Student: The target is Ferredoxin 1.

Target sequence: MTFVVTDNCIKCKYTDCVEVCPVDCFYEGPNFLVIHPDECIDCALCEPECPAQAIFSEDEVPEDQQEFIELNADLAEVWPNITEKKDALADAEEWDGVKDKLQYLER

Starting minibinder sequence: DEEEEEEFRKFIKQPENLKIFKSHMHAVLKDPDNKKKVKENRRKNGGSLIKLMEFLAKNYPEFRDLYEKFRRYLAQ

Tutor: All structures and binding changes here are computed predictions, not measurements.

Student: What does K13R+L18E+K39R do to the starting binder?

Tutor: Computed binding goes down. Originally, binder K13 forms a salt bridge with target E49, L18 rests against target V20, and K39 hydrogen-bonds to the target backbone at P37 and C40. The variant cannot be placed reliably, so its contacts are unknown, though a charge beside nonpolar V20 may be costly.

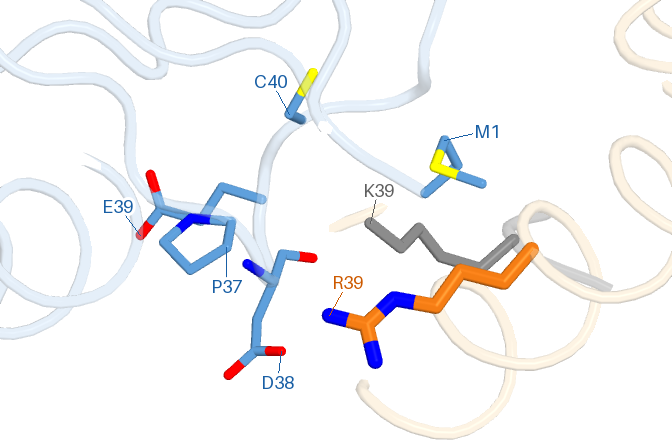
K39R overlaid on the earlier pose, with the old side chain gray, the new one orange, and target residues including P37 and C40 blue. Here and below, any dashes link polar atoms that lie close in one sampled model; a bond that most other predictions lack is treated as absent in the text.

Student: And K22R+K39Q+R42Y, again from the start?

Tutor: The predicted effect is negative. Binder K22 pairs with target D24, while K39 and R42 hydrogen-bond to an acidic target loop. No dependable pose emerges after the swaps, but losing positive charge there is a plausible cost.

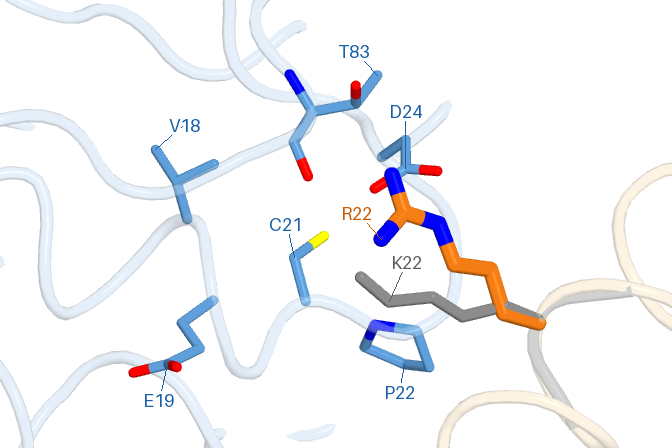
K22R overlaid on the earlier pose, near target C21, P22 and D24.

Student: What about K35Y alone?

Tutor: Predicted binding is essentially unchanged. The lysine only grazes target D38 and E39, whereas tyrosine lies against them and hydrogen-bonds to their backbone. The added contacts bring no clear gain, so the starting design remains the current lead.

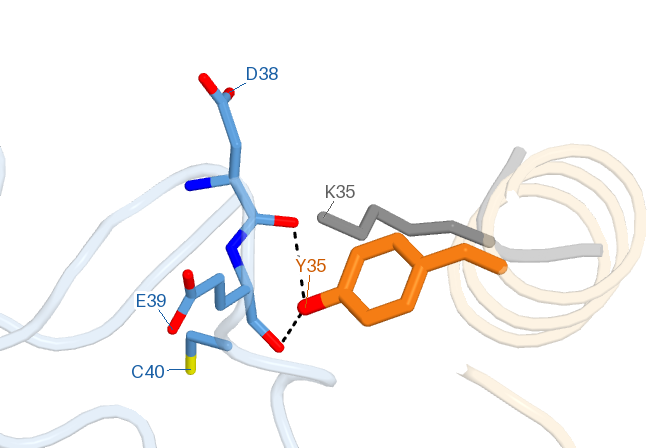
K35Y beside target D38, E39 and C40.

Student: How does K13I+L29V+K35R fare?

Tutor: It is predicted to boost binding greatly, and becomes the current lead. Binder I13 gives up the salt bridge for light contact with target V20, L45 and E49. V29 still meets target V23, and R35 settles against target E39, bonding to its backbone. Elsewhere, binder M25 gains contact with target P22, H26 with target V23, and R42 with the backbone of target C43, while K22 loses its bond to target C21. The overall fit may be closer, but no single swap can take the credit.

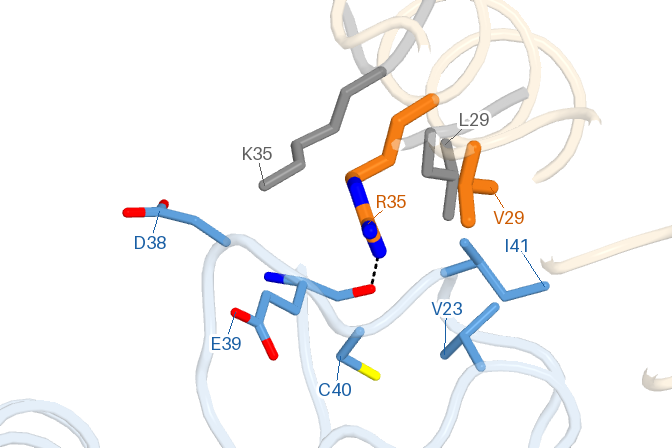
K35R and L29V with target V23, E39 and their neighbors.

Student: From that design, what does K22L do?

Tutor: Computed binding drops sharply. In the current lead, binder K22 bonds to the backbone of target E19, lies along P22 and pairs with D24. Leucine cannot make those polar contacts, and the variant has no trustworthy pose.

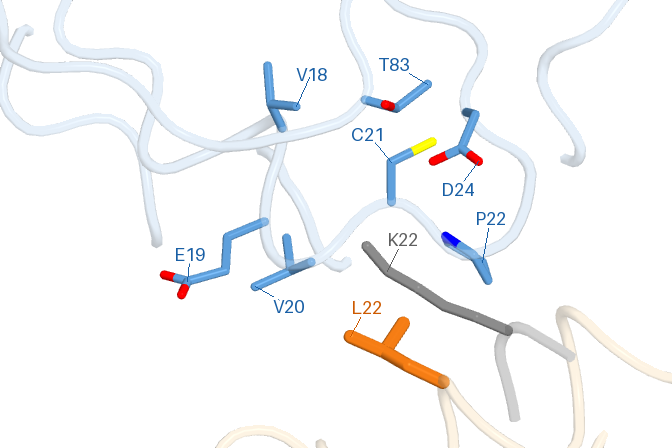
K22L near target E19, P22 and D24.

Student: And K22V?

Tutor: That too is computed to be strongly unfavorable, with no reliable placement. Valine is shorter and also nonpolar. Together, these designs suggest that the site needs lysine's reach and charged, hydrogen-bonding tip.

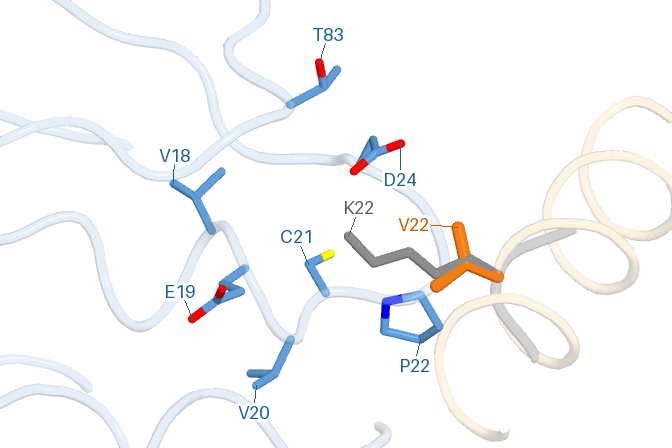
K22V overlaid on the earlier pose, near target E19, P22 and D24.

Student: What happens with K39I?

Tutor: It is predicted to diminish binding. Isoleucine keeps contact with target I41 but loses lysine's bonds to the P37 and C40 backbone, whose carbonyl oxygens probably need a hydrogen-bond donor. Binder H26 also loses its packing against target V23.

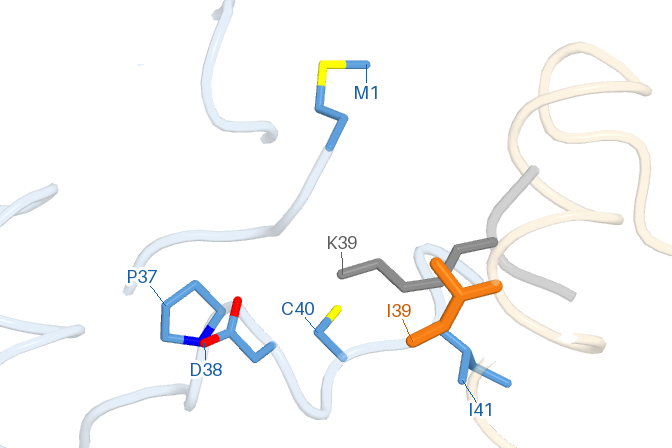
K39I among target P37, C40 and I41.

Student: How about I12V+R35W+V38W?

Tutor: The predicted effect is strongly negative. Binder V12 still touches target L45, W35 meets target E39 and I41, and W38 keeps contact with I41. However, the hydrogen bonds from binder positions 35 and 39 to the target backbone disappear. The bulky rings may disturb the fit against this loop.

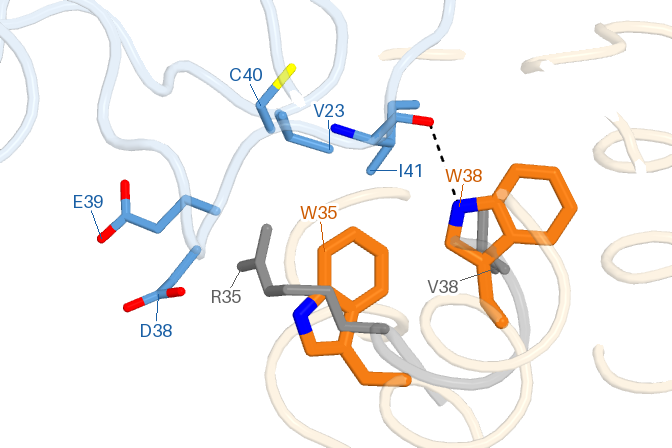
R35W and V38W near target E39 and I41.

Student: What does I12Y+L18R+F21S give?

Tutor: Computed binding falls steeply. Binder I12, L18 and F21 cover target L45, V20 and P22, respectively. The new arrangement is uncertain, but adding bulk, charge and a small polar group together probably spoils that hydrophobic match.

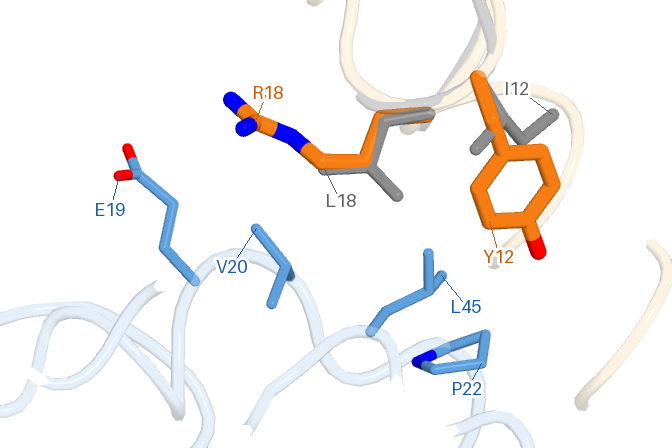
L18R and I12Y overlaid on the earlier pose, near target V20, P22 and L45.

Student: And R35Y by itself?

Tutor: It is computed to be unfavorable. Tyrosine keeps the packing and backbone bond at target E39, so the local contacts don't explain it. Despite gains elsewhere along that loop, binder K22 loses packing with target P22, and H26 with target V23 and D24. Arginine may better support the seating of the binder's second helix.

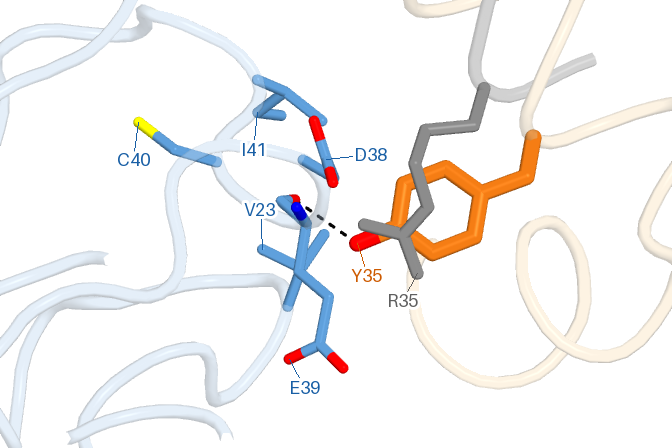
R35Y with target V23, D38 and E39.

Student: What about R42Q?

Tutor: Computed binding goes up, making this the current lead. Glutamine stays against target D42 but gives up arginine's backbone bonds to D42 and C43. Binder L49 gains contact with target L45, while K22 loses its packing with target P22 and salt bridge with D24. The new hydrophobic contact may help, but with those losses the contacts don't fully explain the gain.

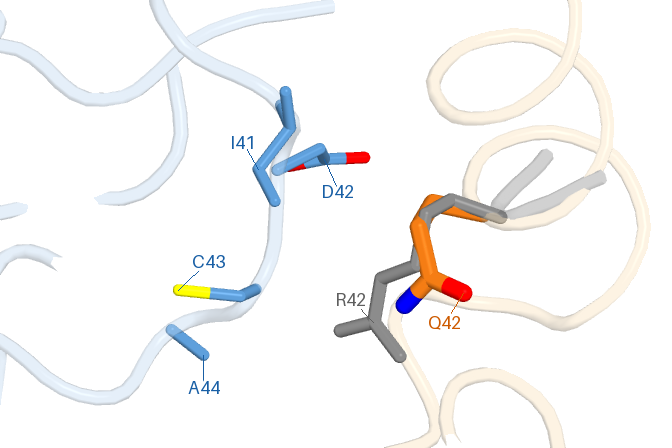
R42Q beside target I41, D42 and C43.

Student: Then what does Q42N do?

Tutor: The predicted effect is negative. Asparagine still meets target D42 and adds a backbone bond to I41, and binder K39 gains contacts with target M1 and C40. None of that explains the decline. Glutamine's extra length may simply fit better, and it stays.

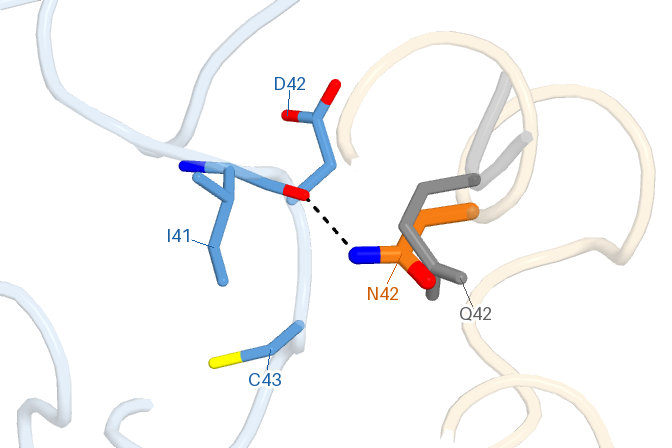
Q42N beside target I41, D42 and C43.

Student: How does R9W+V38E+R43K turn out?

Tutor: It is predicted to diminish binding severely, and no credible pose results. In the current lead, binder R9 lies against target P48 and pairs with E49, V38 covers target I41, and R43 only brushes target D42. Losing the salt bridge and bringing a negative charge to an acidic loop could both hurt.

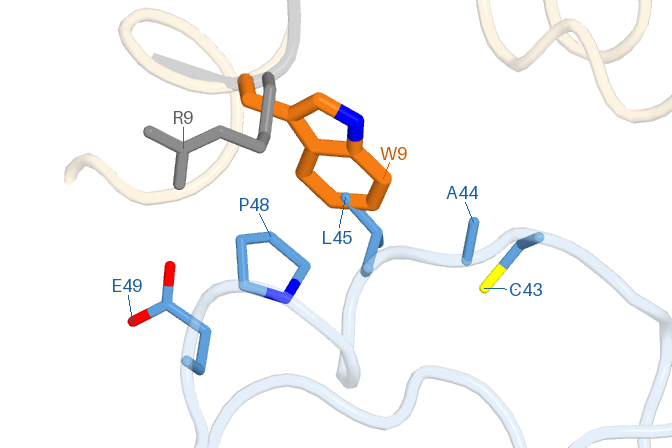
R9W overlaid on the earlier pose, near target L45, P48 and E49.

Student: And I12M+M25L+Q42V?

Tutor: Computed binding goes far down. Binder M12 loses steady contact with target L45, although L25 reaches target V23 as well as P22, and V42 stays against target D42. Binder K22 regains target P22 and D24 but loses its E19 backbone bond, and V29 slips off target V23. The lost contacts may outweigh the new ones, though the swaps cannot be judged separately.

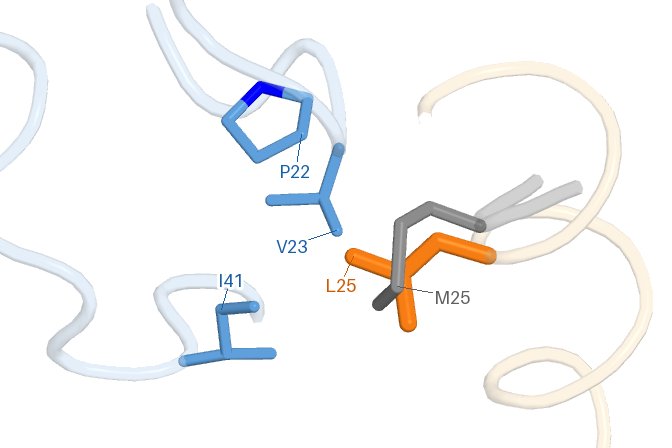
M25L near target P22, V23 and I41.

Student: What comes of H26Y+R35E+L49V?

Tutor: This design is computed to be highly unfavorable. Binder Y26 loses histidine's packing with target V23 and D24 and its hydrogen bond to D24. Binder E35 loses the bond to target E39 and merely skims D38, plausibly through charge repulsion. The shorter V49 keeps target L45 but not C43. Binder K39 also shifts its bonding from target P37 and C40 to D38.

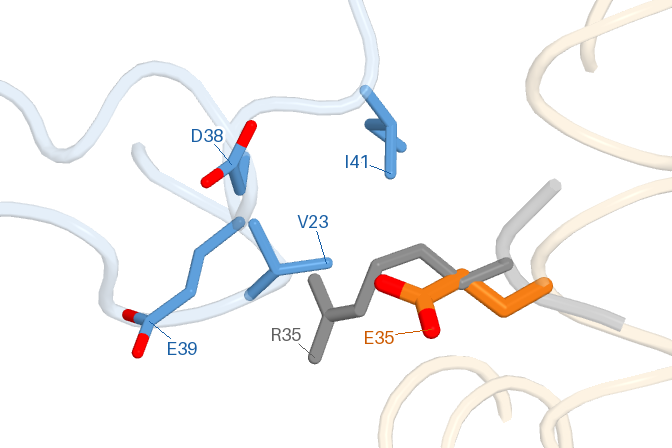
R35E near target D38, E39 and I41.

Student: What does G47S do?

Tutor: The predicted effect is positive, and this becomes the current lead. The glycine, in a binder loop, hardly reaches target D42 and C43. Serine hydrogen-bonds to the D42 backbone, and binder K39 gains a backbone bond to target M1. A small polar side chain seems to suit this edge of the interface.

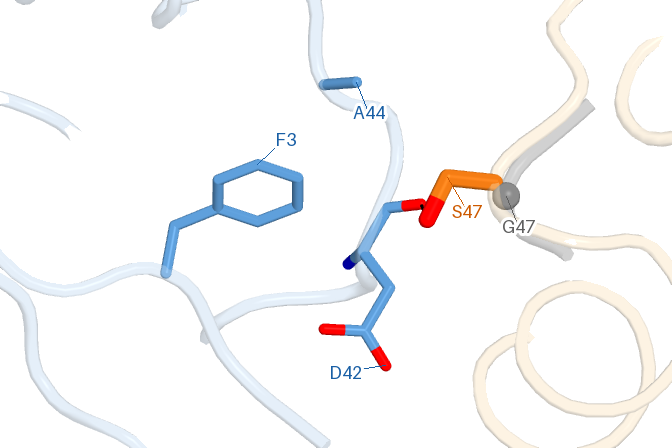
G47S with target F3, D42 and A44.

Student: With that carried forward, how about R9H?

Tutor: The computed effect is about neutral, so R9 stays. Histidine replaces the salt bridge to target E49 with a hydrogen bond and nestles against L45, P48 and E49. Binder F21, S47 and L52 also gain packing, which may offset the lost charge pairing.

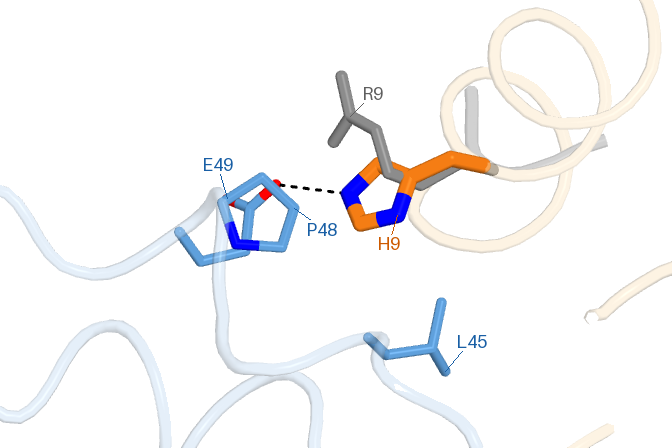
R9H beside target L45, P48 and E49.

Student: And H26K+N34L+V38I?

Tutor: Computed binding declines. Binder K26 forms a salt bridge with target D24 but lacks histidine's packing against V23 and D24. Binder position 34 has no lasting target contact either way, and I38 still meets target I41. Losing the ring's fit is a plausible cause, though it is not isolated here.

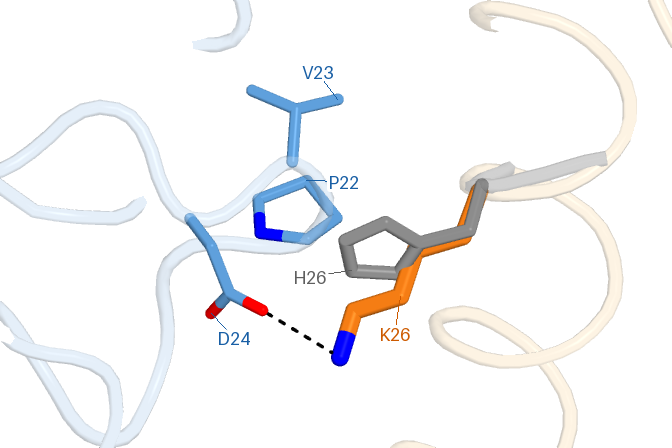
H26K near target P22, V23 and D24.

Student: What about D33E?

Tutor: Predicted binding stays about level, and the swap is not kept. Neither side chain at this spot in the binder's third helix steadily touches the target, and the charge is the same.

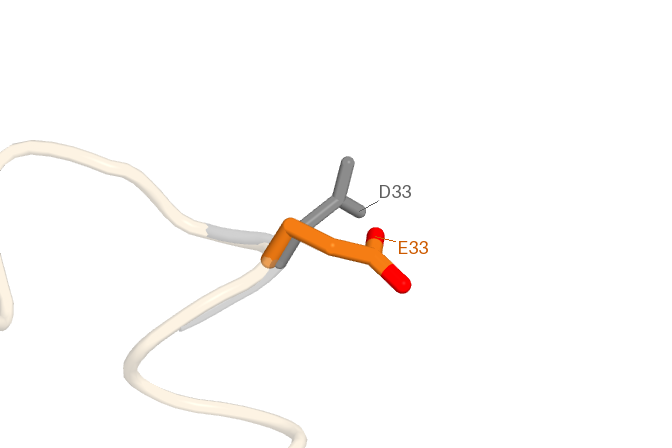
D33E, with no target residue close enough to be drawn.

Student: Which design is best overall?

Tutor: The one carrying K13I+L29V+K35R+R42Q+G47S. Its predicted binding is far better than the start's, and its interface is modelled with confidence.

Final sequence: DEEEEEEFRKFIIQPENLKIFKSHMHAVVKDPDNRKKVKENQRKNGSSLIKLMEFLAKNYPEFRDLYEKFRRYLAQ

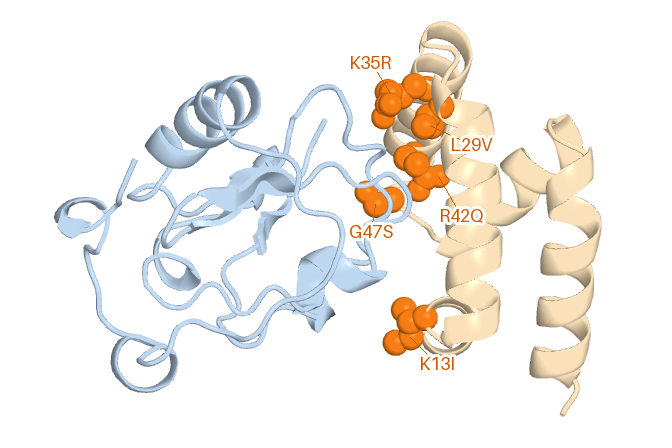
The final complex, with the target pale blue, the binder pale orange, and side chains that differ from the start as orange spheres.

Student: So what does this target want from a binder?

Tutor: The predictions favor well-fitted hydrophobic cover: binder I13 and L18 on target V20, F21, M25 and V29 across target P22 and V23, V38 on target I41, and I12 and L49 around target L45.

They also favor hydrogen bonds to the target's backbone. Long, positive side chains suit binder positions 22, 35 and 39, with K22 reaching target E19, R35 reaching target E39, and K39 reaching target M1, P37 and C40. Near target D42, the neutral polar Q42 and S47 are preferred. Binder H26 combines packing with a bond to target D24, and either arginine or histidine at binder position 9 serves target E49.

The predictions argue against nonpolar swaps at binder 22 or 39, tyrosine in place of R35, and shortening Q42 to asparagine. More tentatively, since those swaps come in groups, they disfavor charges at binder 18 or 38, an acid at 35, and tryptophans facing the acidic loop. Extra contacts alone do not reliably raise computed binding.